# Side-chain changes in a minibinder against a bacterial SET domain methyltransferase

A tyrosine on one strand of the target meets three binder helices at once: a methionine and a leucine rest against it, while a lysine hydrogen-bonds to its backbone. The target is a bacterial SET domain-containing protein-lysine N-methyltransferase, and its partner is a 64-residue minibinder. All structures and outcomes here are computed, with no experimental confirmation.

Target sequence: MSVKQDWKSPKVDIHASPVEGKGLFANSDINRGEKIVVWGGNYTDTVGAELMRKNGMLVMQWDDDLYSYEDRADDDGYFINHSCDPNIWMSDAYTLITSRDIKSGEELTVDYALFEADENYISKWECKCGSPLCRGRVTGIDWKKSDLQNRYKEHFSPLLNKRIQKLNNGV

Starting binder: QSYFESTPEGRRASREAVAEFEAIQKRMEKRHPELYADPEEAARQKARKFRVLLRGMEREAARQ

Modelled complex:
């Protein structure tokens, strides 16, 4: 089995929004645990990530020695907005699945804390998800919060799942 | 012709980028074989990845 270039479920569509640019929306009812997106991006190792970063690419880490990179100039892709009260989460380094049943018309959102691993990161934007669970900004240390660990369990990126496991097993 | 094709410095930089990219690709194939299980898709991905790298290098060269 191979990871394909960007797959999205036929049960979702990308809609333009004046408030948030674009978003991903359900066009039918979706059961809990269904695949929504499989990322087929550009992947590299640690050495390649440094090369890409030096050449102006956006770089994210997903597992030990596994990074993705994207050109800031690329104009399109899936725009999955952040929510502090999301309805999708990760099932592996490449795959987002629903975390509950979704009704047709709902926006599909992910908590970016599930994969933000740069501990110096703080979002320049403030979250407007409107949930009582809202944290305001996303940071690269959100994964350390016990309430998020309990809510998301093993549905962080593989990198962050391993960090949480190490943290909870103690020093 | 691009900088990477028309000058001796550009041609060397292009050859060095290819070599570095190929080394990265070989390590990735060994460490993450799940990404390369379909040879035709892997070849398309490799070509795409290299074009993205060249685009970034051209932008950086243009700033100088």
């Amino acid at each position: 089995m191979s990871v394909k270039q960007d797959w999205k479920s036929p049960k979702v569509d990308i809609h333009a929004s004046p408030v948030e640019g674009k978003g991903l929306f359900a066009n039918s009812d979706i059961n809990r645990g269904e695949k929504i997106v499989v990322w087929g991006g550009n992947y590299t190792d640690t050495v390649g990530a440094e090369l890409m970063r030096k050449n102006g690419m956006l770089v994210m880490q997903w597992d030990d020695d596994l990074y993705s990179y994207e050109d800031r100039a690329d104009d399109d892709g899936y725009f999955i907005n952040h929510s502090c009260d999301p309805n999708i989460w990760m099932s592996d380094a490449y795959t987002l699945i629903t975390s509950r049943d979704i009704k047709s018309g709902e926006e599909l959102t992910v908590d970016y804390a599930l994969f933000e691993a740069d501990e110096n990161y703080i979002s320049k934007w403030e979250c407007k998800c409107g949930s009582p669970l809202c944290r305001g900004r996303v940071t690269g240390i959100d994964w350390k919060k016990s309430d998020l660990q309990n809510r998301y369990k093993e549905h962080f990126s593989p990198l962050l799942n391993k960090r949480i496991q190490k943290l909870n097993n103690g020093v | 012709q691009s900088y990477f094709e028309s000058t001796p410095e550009g041609r060397r930089a292009s050859r060095e980028a290819v070599a570095e990219f190929e080394a990265i690709q070989k390590r990735m194939e060994k460490r993450h074989p799940e990404l390369y299980a379909d040879p035709e898709e892997a070849a398309r991905q490799k070509a795409r990845k290299f074009r993205v790298l060249l685009r970034g290098m051209e932008r950086e060269a243009a700033r100088q």

Each candidate is compared with the baseline, meaning the best design so far. All changes are in the binder.

## 1. Glu20Trp and Arg48Leu

Computationally, the binder carrying Glu20Trp and Arg48Leu binds less well than the starting baseline. Glu20 originally lies against target Leu51, and Arg48 donates a hydrogen bond to target Asn42, which a leucine side chain cannot do. That loss may matter, but the candidate has no reliable modelled position to check.

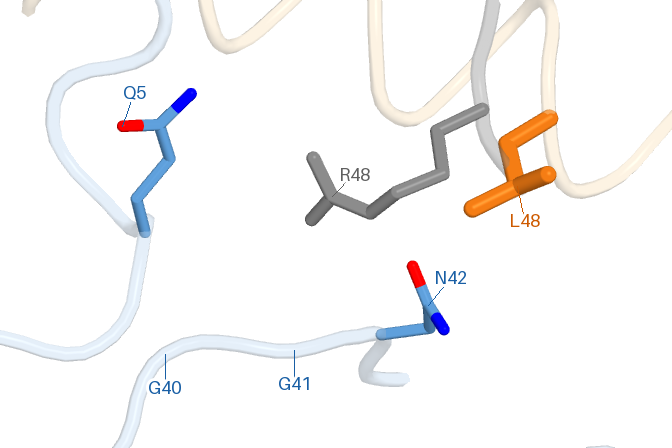
Arg48Leu near target Gly40, Gly41 and Asn42, with the old side chain gray, the new one orange and target residues blue. These views use one predicted model apiece and draw its polar contacts as dashes; the text follows the consensus of the predictions, so the two can differ.

## 2. Ile24Arg and Arg55Lys

With Ile24Arg and Arg55Lys introduced, predicted affinity falls sharply. In the baseline, Ile24 sits against target Gly48, and Arg55 forms salt bridges with target Asp71 and Asp74. A long, charged side chain may fit poorly over a glycine, though the new contacts are uncertain.

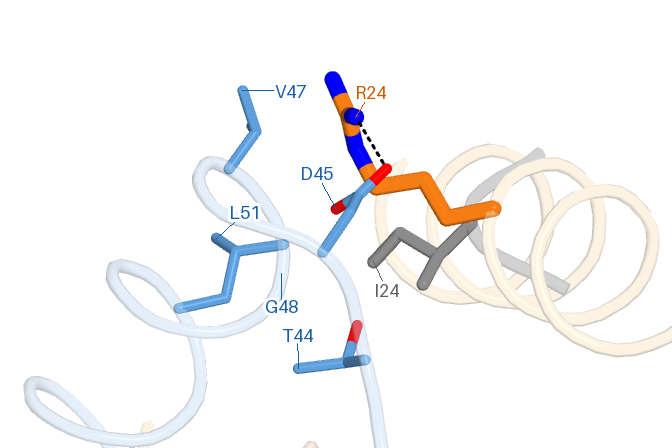
Ile24Arg beside target Thr44, Gly48 and Leu51.

## 3. Lys49Ile and Arg55Lys

The computed outcome for Lys49Ile with Arg55Lys is flat, so the baseline stays. Ile49 loses the hydrogen bond to the target Tyr43 backbone, but touches target Tyr69 and bonds to it through its own backbone. Lys55 gives up both salt bridges and only grazes target Asn55. New hydrogen bonds elsewhere, to target Tyr43 and Asn55, may compensate.

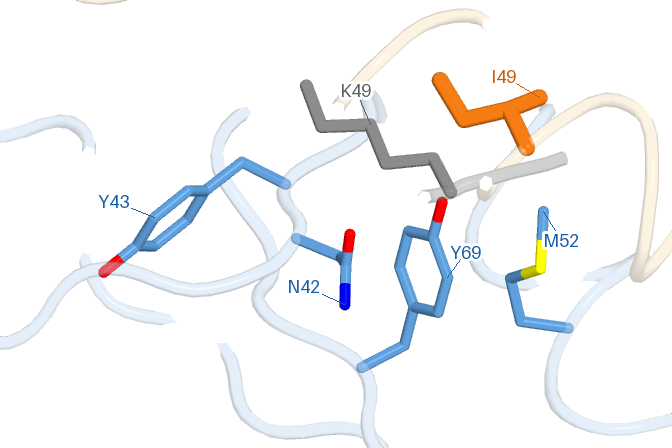
Lys49Ile among target Asn42, Tyr43 and Tyr69.

## 4. Ala37Pro and Lys49Arg

In silico, Ala37Pro with Lys49Arg should lower affinity. Baseline Ala37 touches target Ser2, while Lys49 reaches target Asn42, Tyr43 and Tyr69. Proline restricts the backbone and could disturb the binder's second helix, but the modelled complex is too uncertain to tell.

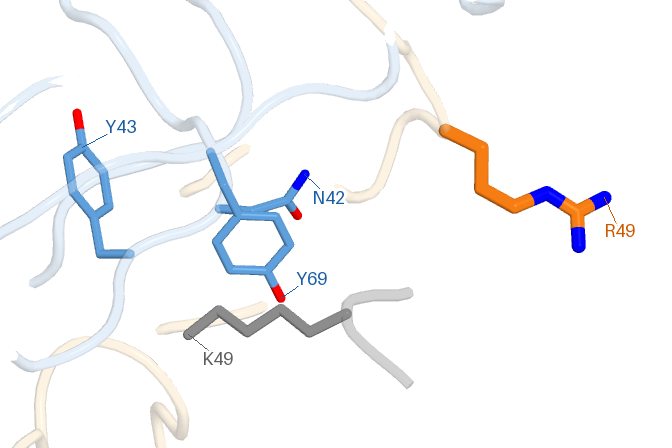
Lys49Arg overlaid on the earlier design's pose, with target Asn42, Tyr43 and Tyr69.

## 5. Leu35Arg and Arg59His

With Leu35Arg and Arg59His, the binder is predicted to grip far worse, and it cannot be placed reliably. Leu35 normally nestles against target Tyr43 and Tyr94, and Arg59 pairs with target Asp71. Adding charge at the aromatic patch could hurt, as could leaving the aspartate a shorter, mostly neutral partner.

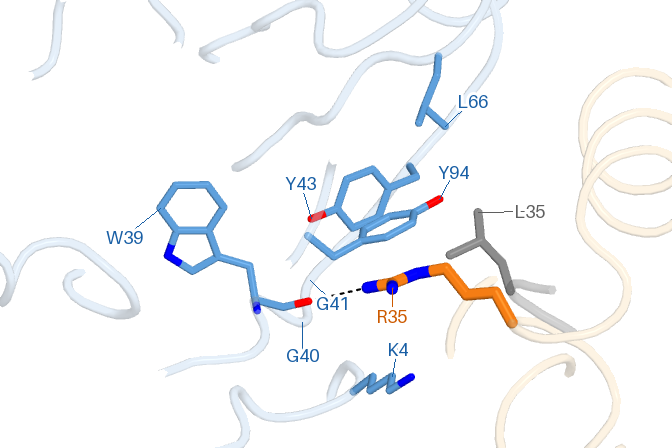
Leu35Arg near target Tyr43, Leu66 and Tyr94.

## 6. Arg27Met and Ala37Leu

Against the baseline, the Arg27Met and Ala37Leu candidate loses heavily on predicted affinity. Methionine cannot keep Arg27's salt bridge to target Asp45, and leucine adds bulk beside target Ser2. Without a trustworthy structure, either explanation remains possible.

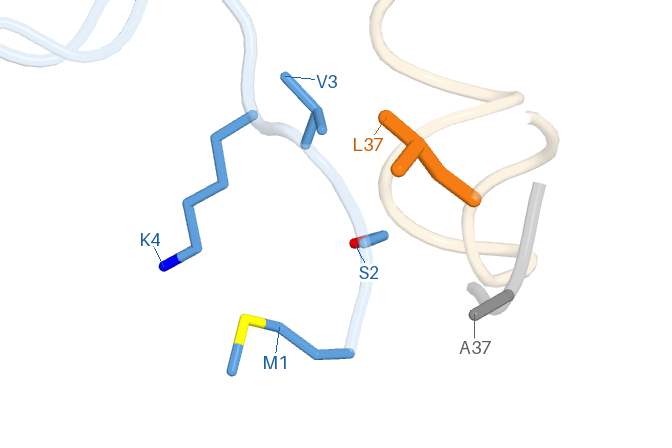
Ala37Leu overlaid on the earlier design's pose, beside target Met1 through Lys4.

## 7. Ala37Pro and Leu53Phe

The binder carrying Ala37Pro and Leu53Phe compares unfavorably with the baseline in computed binding. Leu53 lies on target Leu51 and Met52, a greasy surface that could reasonably accept phenylalanine. The new contacts are unresolved, but a second loss involving proline casts suspicion on that change.

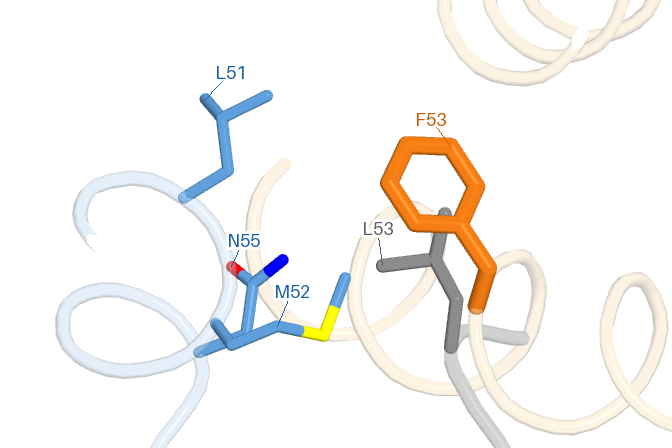
Leu53Phe facing target Leu51, Met52 and Asn55.

## 8. Lys49Arg and Leu53Phe

With Lys49Arg and Leu53Phe introduced, predicted affinity rises greatly, and this becomes the baseline. Phe53 keeps target Leu51 and Met52 and also reaches target Tyr69, plausibly filling the hydrophobic patch better. Arg49 rests on target Asn42 and Tyr43, and its backbone bonds to target Tyr69. Elsewhere, binder Ile24, His32 and Val52 gain contacts.

Both changes lost when paired with Ala37Pro, suggesting either that proline was the liability or that they need each other.

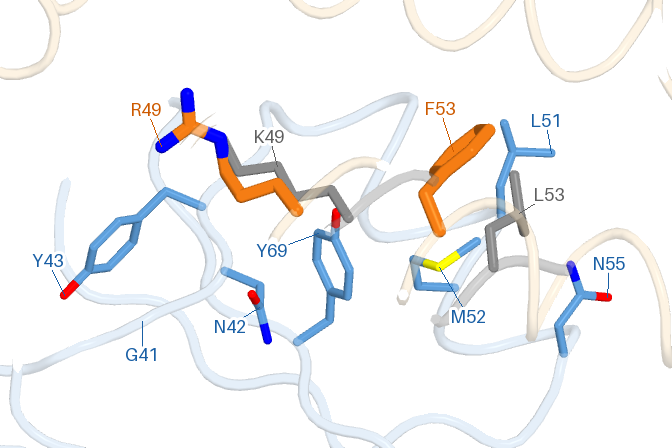
Lys49Arg and Leu53Phe with target Asn42, Tyr43, Leu51, Met52 and Tyr69.

## 9. Glu20Tyr and Met28Ser

The computed outcome for Glu20Tyr with Met28Ser is strongly negative. On the first helix, Glu20 touches target Leu51 and Met28 spans target Tyr43, Thr44 and Asp45. Small, polar serine probably cannot cover that stretch, although no dependable structure emerges and the new tyrosine may share the blame.

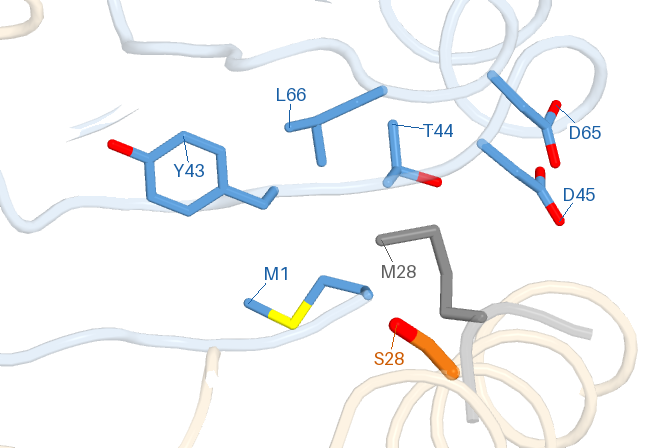
Met28Ser beside target Tyr43, Thr44 and Asp45.

## 10. Ile24Tyr and Arg48His

In silico, Ile24Tyr with Arg48His should lower affinity substantially. Baseline Ile24 fits against target Thr44 and Gly48, while Arg48 pairs with target Asp6 and hydrogen-bonds to target Gly41 and Asn42. Tyrosine may be too bulky and histidine too short, but the candidate's placement is uncertain.

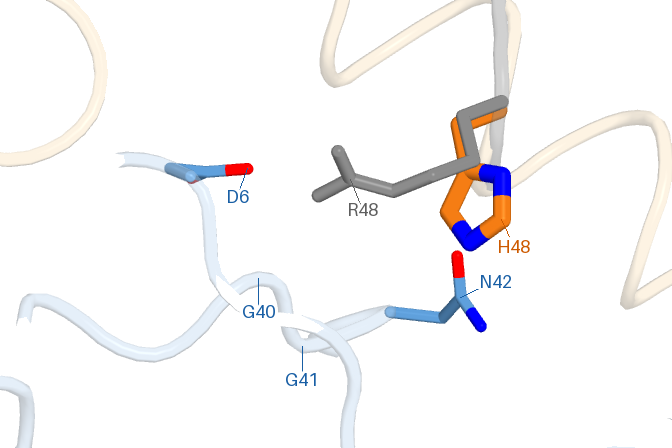
Arg48His overlaid on the earlier design's pose, near target Asp6, Gly41 and Asn42.

## 11. Gln45Leu and Arg49Lys

With Gln45Leu and Arg49Lys, the binder is expected to grip better, and both changes carry forward. Leu45 gives up a hydrogen bond to target Asp6 and just brushes target Gly41. Lys49 recovers the bond to the target Tyr43 backbone while keeping the one to target Tyr69. That may help, but several contacts elsewhere disappear, so the structure does not fully explain the gain.

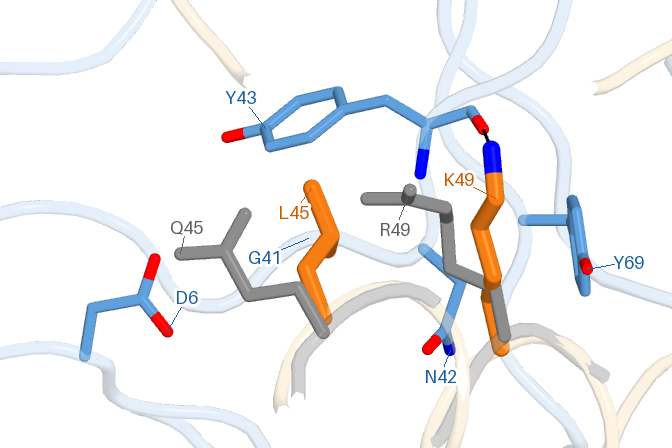
Arg49Lys and Gln45Leu with target Asp6, Gly41, Tyr43 and Tyr69.

## 12. Lys49Gln and Met57Glu

The Lys49Gln and Met57Glu candidate ties with the baseline on predicted affinity and is not kept. Gln49 preserves the hydrogen bonds to target Tyr43 and Tyr69, so these evidently need no positive charge. Glu57 trades packing against target Met52 for a hydrogen bond to target Asn55, and binder Arg48 loses its salt bridge to target Asp6.

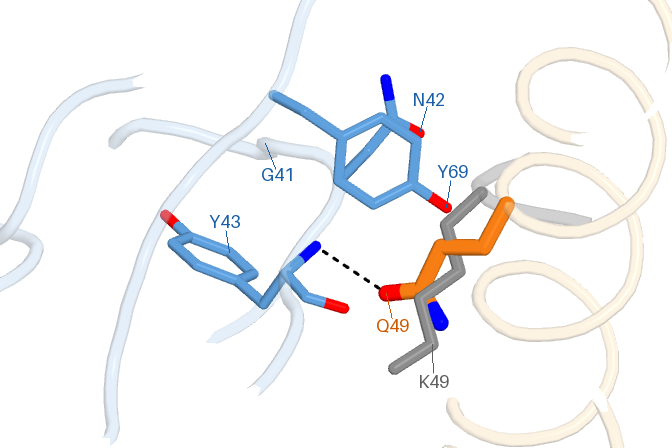
Lys49Gln among target Asn42, Tyr43 and Tyr69.

## 13. Ile24Leu and Arg55Asn

Computationally, the binder carrying Ile24Leu and Arg55Asn binds far less well. Neutral asparagine cannot form the salt bridges to target Asp71 and Asp74. However, candidate 3 lost those and held level, so the altered shape against target Gly48 may also matter. The new geometry is too uncertain to decide.

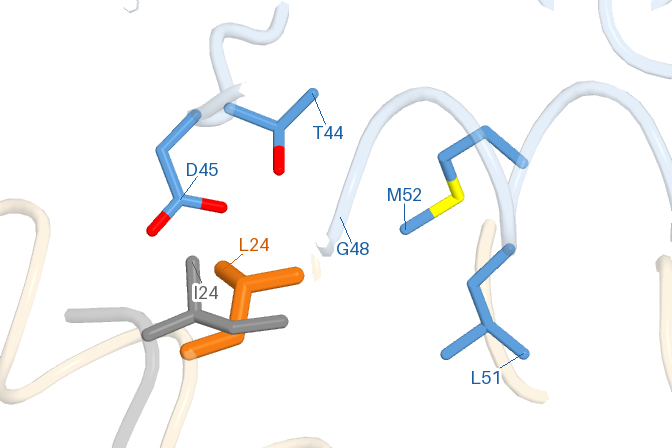
Ile24Leu near target Thr44, Gly48 and Leu51.

## 14. Lys49Gln and Leu54Met

With Lys49Gln and Leu54Met introduced, predicted affinity rises, giving a new baseline. Gln49 retains the hydrogen bonds and adds packing against target Tyr43. On the second helix, binder Glu34 gains contact with target Val3, and Ala37 with target Ser2.

Neither leucine nor methionine at binder position 54 touches the target consistently. Since Lys49Gln only tied in candidate 12, Met54 may help indirectly, or Glu57 may have masked a benefit there.

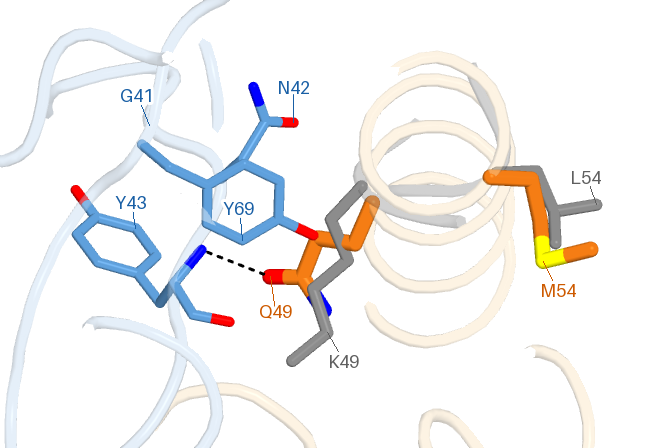
Lys49Gln and Leu54Met, shown with target Asn42, Tyr43 and Tyr69.

## 15. Leu35Arg and Gly56Ala

The computed outcome for Leu35Arg with Gly56Ala is negative. Arg35 still lies against target Tyr43 and Tyr94 and adds a salt bridge to target Asp6. Ala56 exchanges a backbone hydrogen bond to target Asn55 for contact with target Met52 and Met57. Meanwhile, the second helix releases target Ser2 and Val3, and these losses may outweigh the additions.

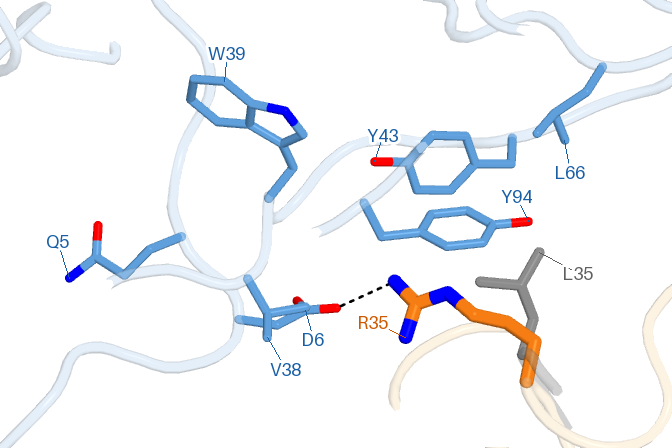
Leu35Arg with target Asp6, Tyr43 and Tyr94.

## 16. Met28Ala and Gln49Ser

In silico, Met28Ala with Gln49Ser should lower affinity, so the baseline stands. Ala28 loses methionine's hold on target Tyr43, Thr44 and Asp45. Ser49 keeps target Asn42 and Tyr69 but no longer reaches target Tyr43. Both shorter side chains thus withdraw from the same tyrosine, a likely cost, and contacts with target Ser2 and Val3 also vanish.

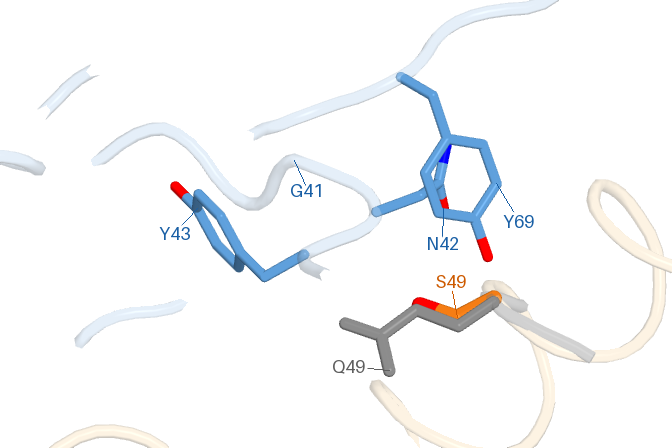
Gln49Ser beside target Asn42, Tyr43 and Tyr69.

## What this target wants from a binder

Candidate 14 is the best overall, with far better predicted binding than the start and a confidently modelled interface. It carries Gln45Leu, Lys49Gln, Leu53Phe and Leu54Met.

Final binder: QSYFESTPEGRRASREAVAEFEAIQKRMEKRHPELYADPEEAARLKARQFRVFMRGMEREAARQ

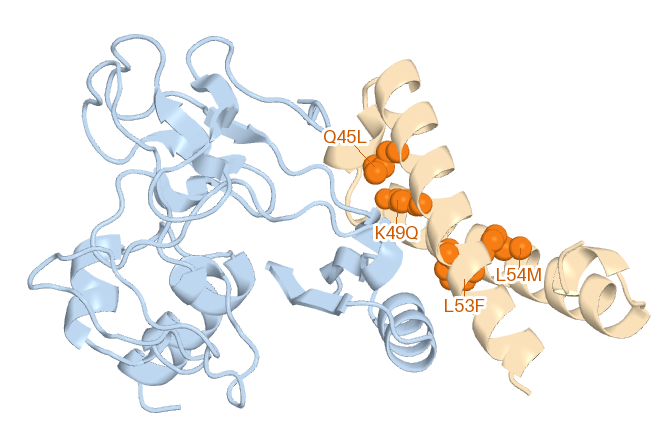
The whole final complex, with the target pale blue, the binder pale orange and side chains that differ from the start as orange spheres.

The predictions favor surrounding target Tyr43 with hydrophobic binder residues Met28 and Leu35, plus a hydrogen-bond donor at position 49 long enough to reach its backbone, such as glutamine or lysine. The highest-ranked designs also place Phe53 across target Leu51, Met52 and Tyr69, and keep Ile24 against target Gly48. Around this core, they retain binder arginines at 27, 31, 55 and 59 facing target aspartates, and Arg48 bonding to target Gly41 and Asn42.

The predictions disfavor candidates that replace Ile24 or Arg48, shrink Met28, or put arginine at 35, a large aromatic at 20, or proline or leucine at 37. Because the changes came in pairs, each single-position preference remains an inference.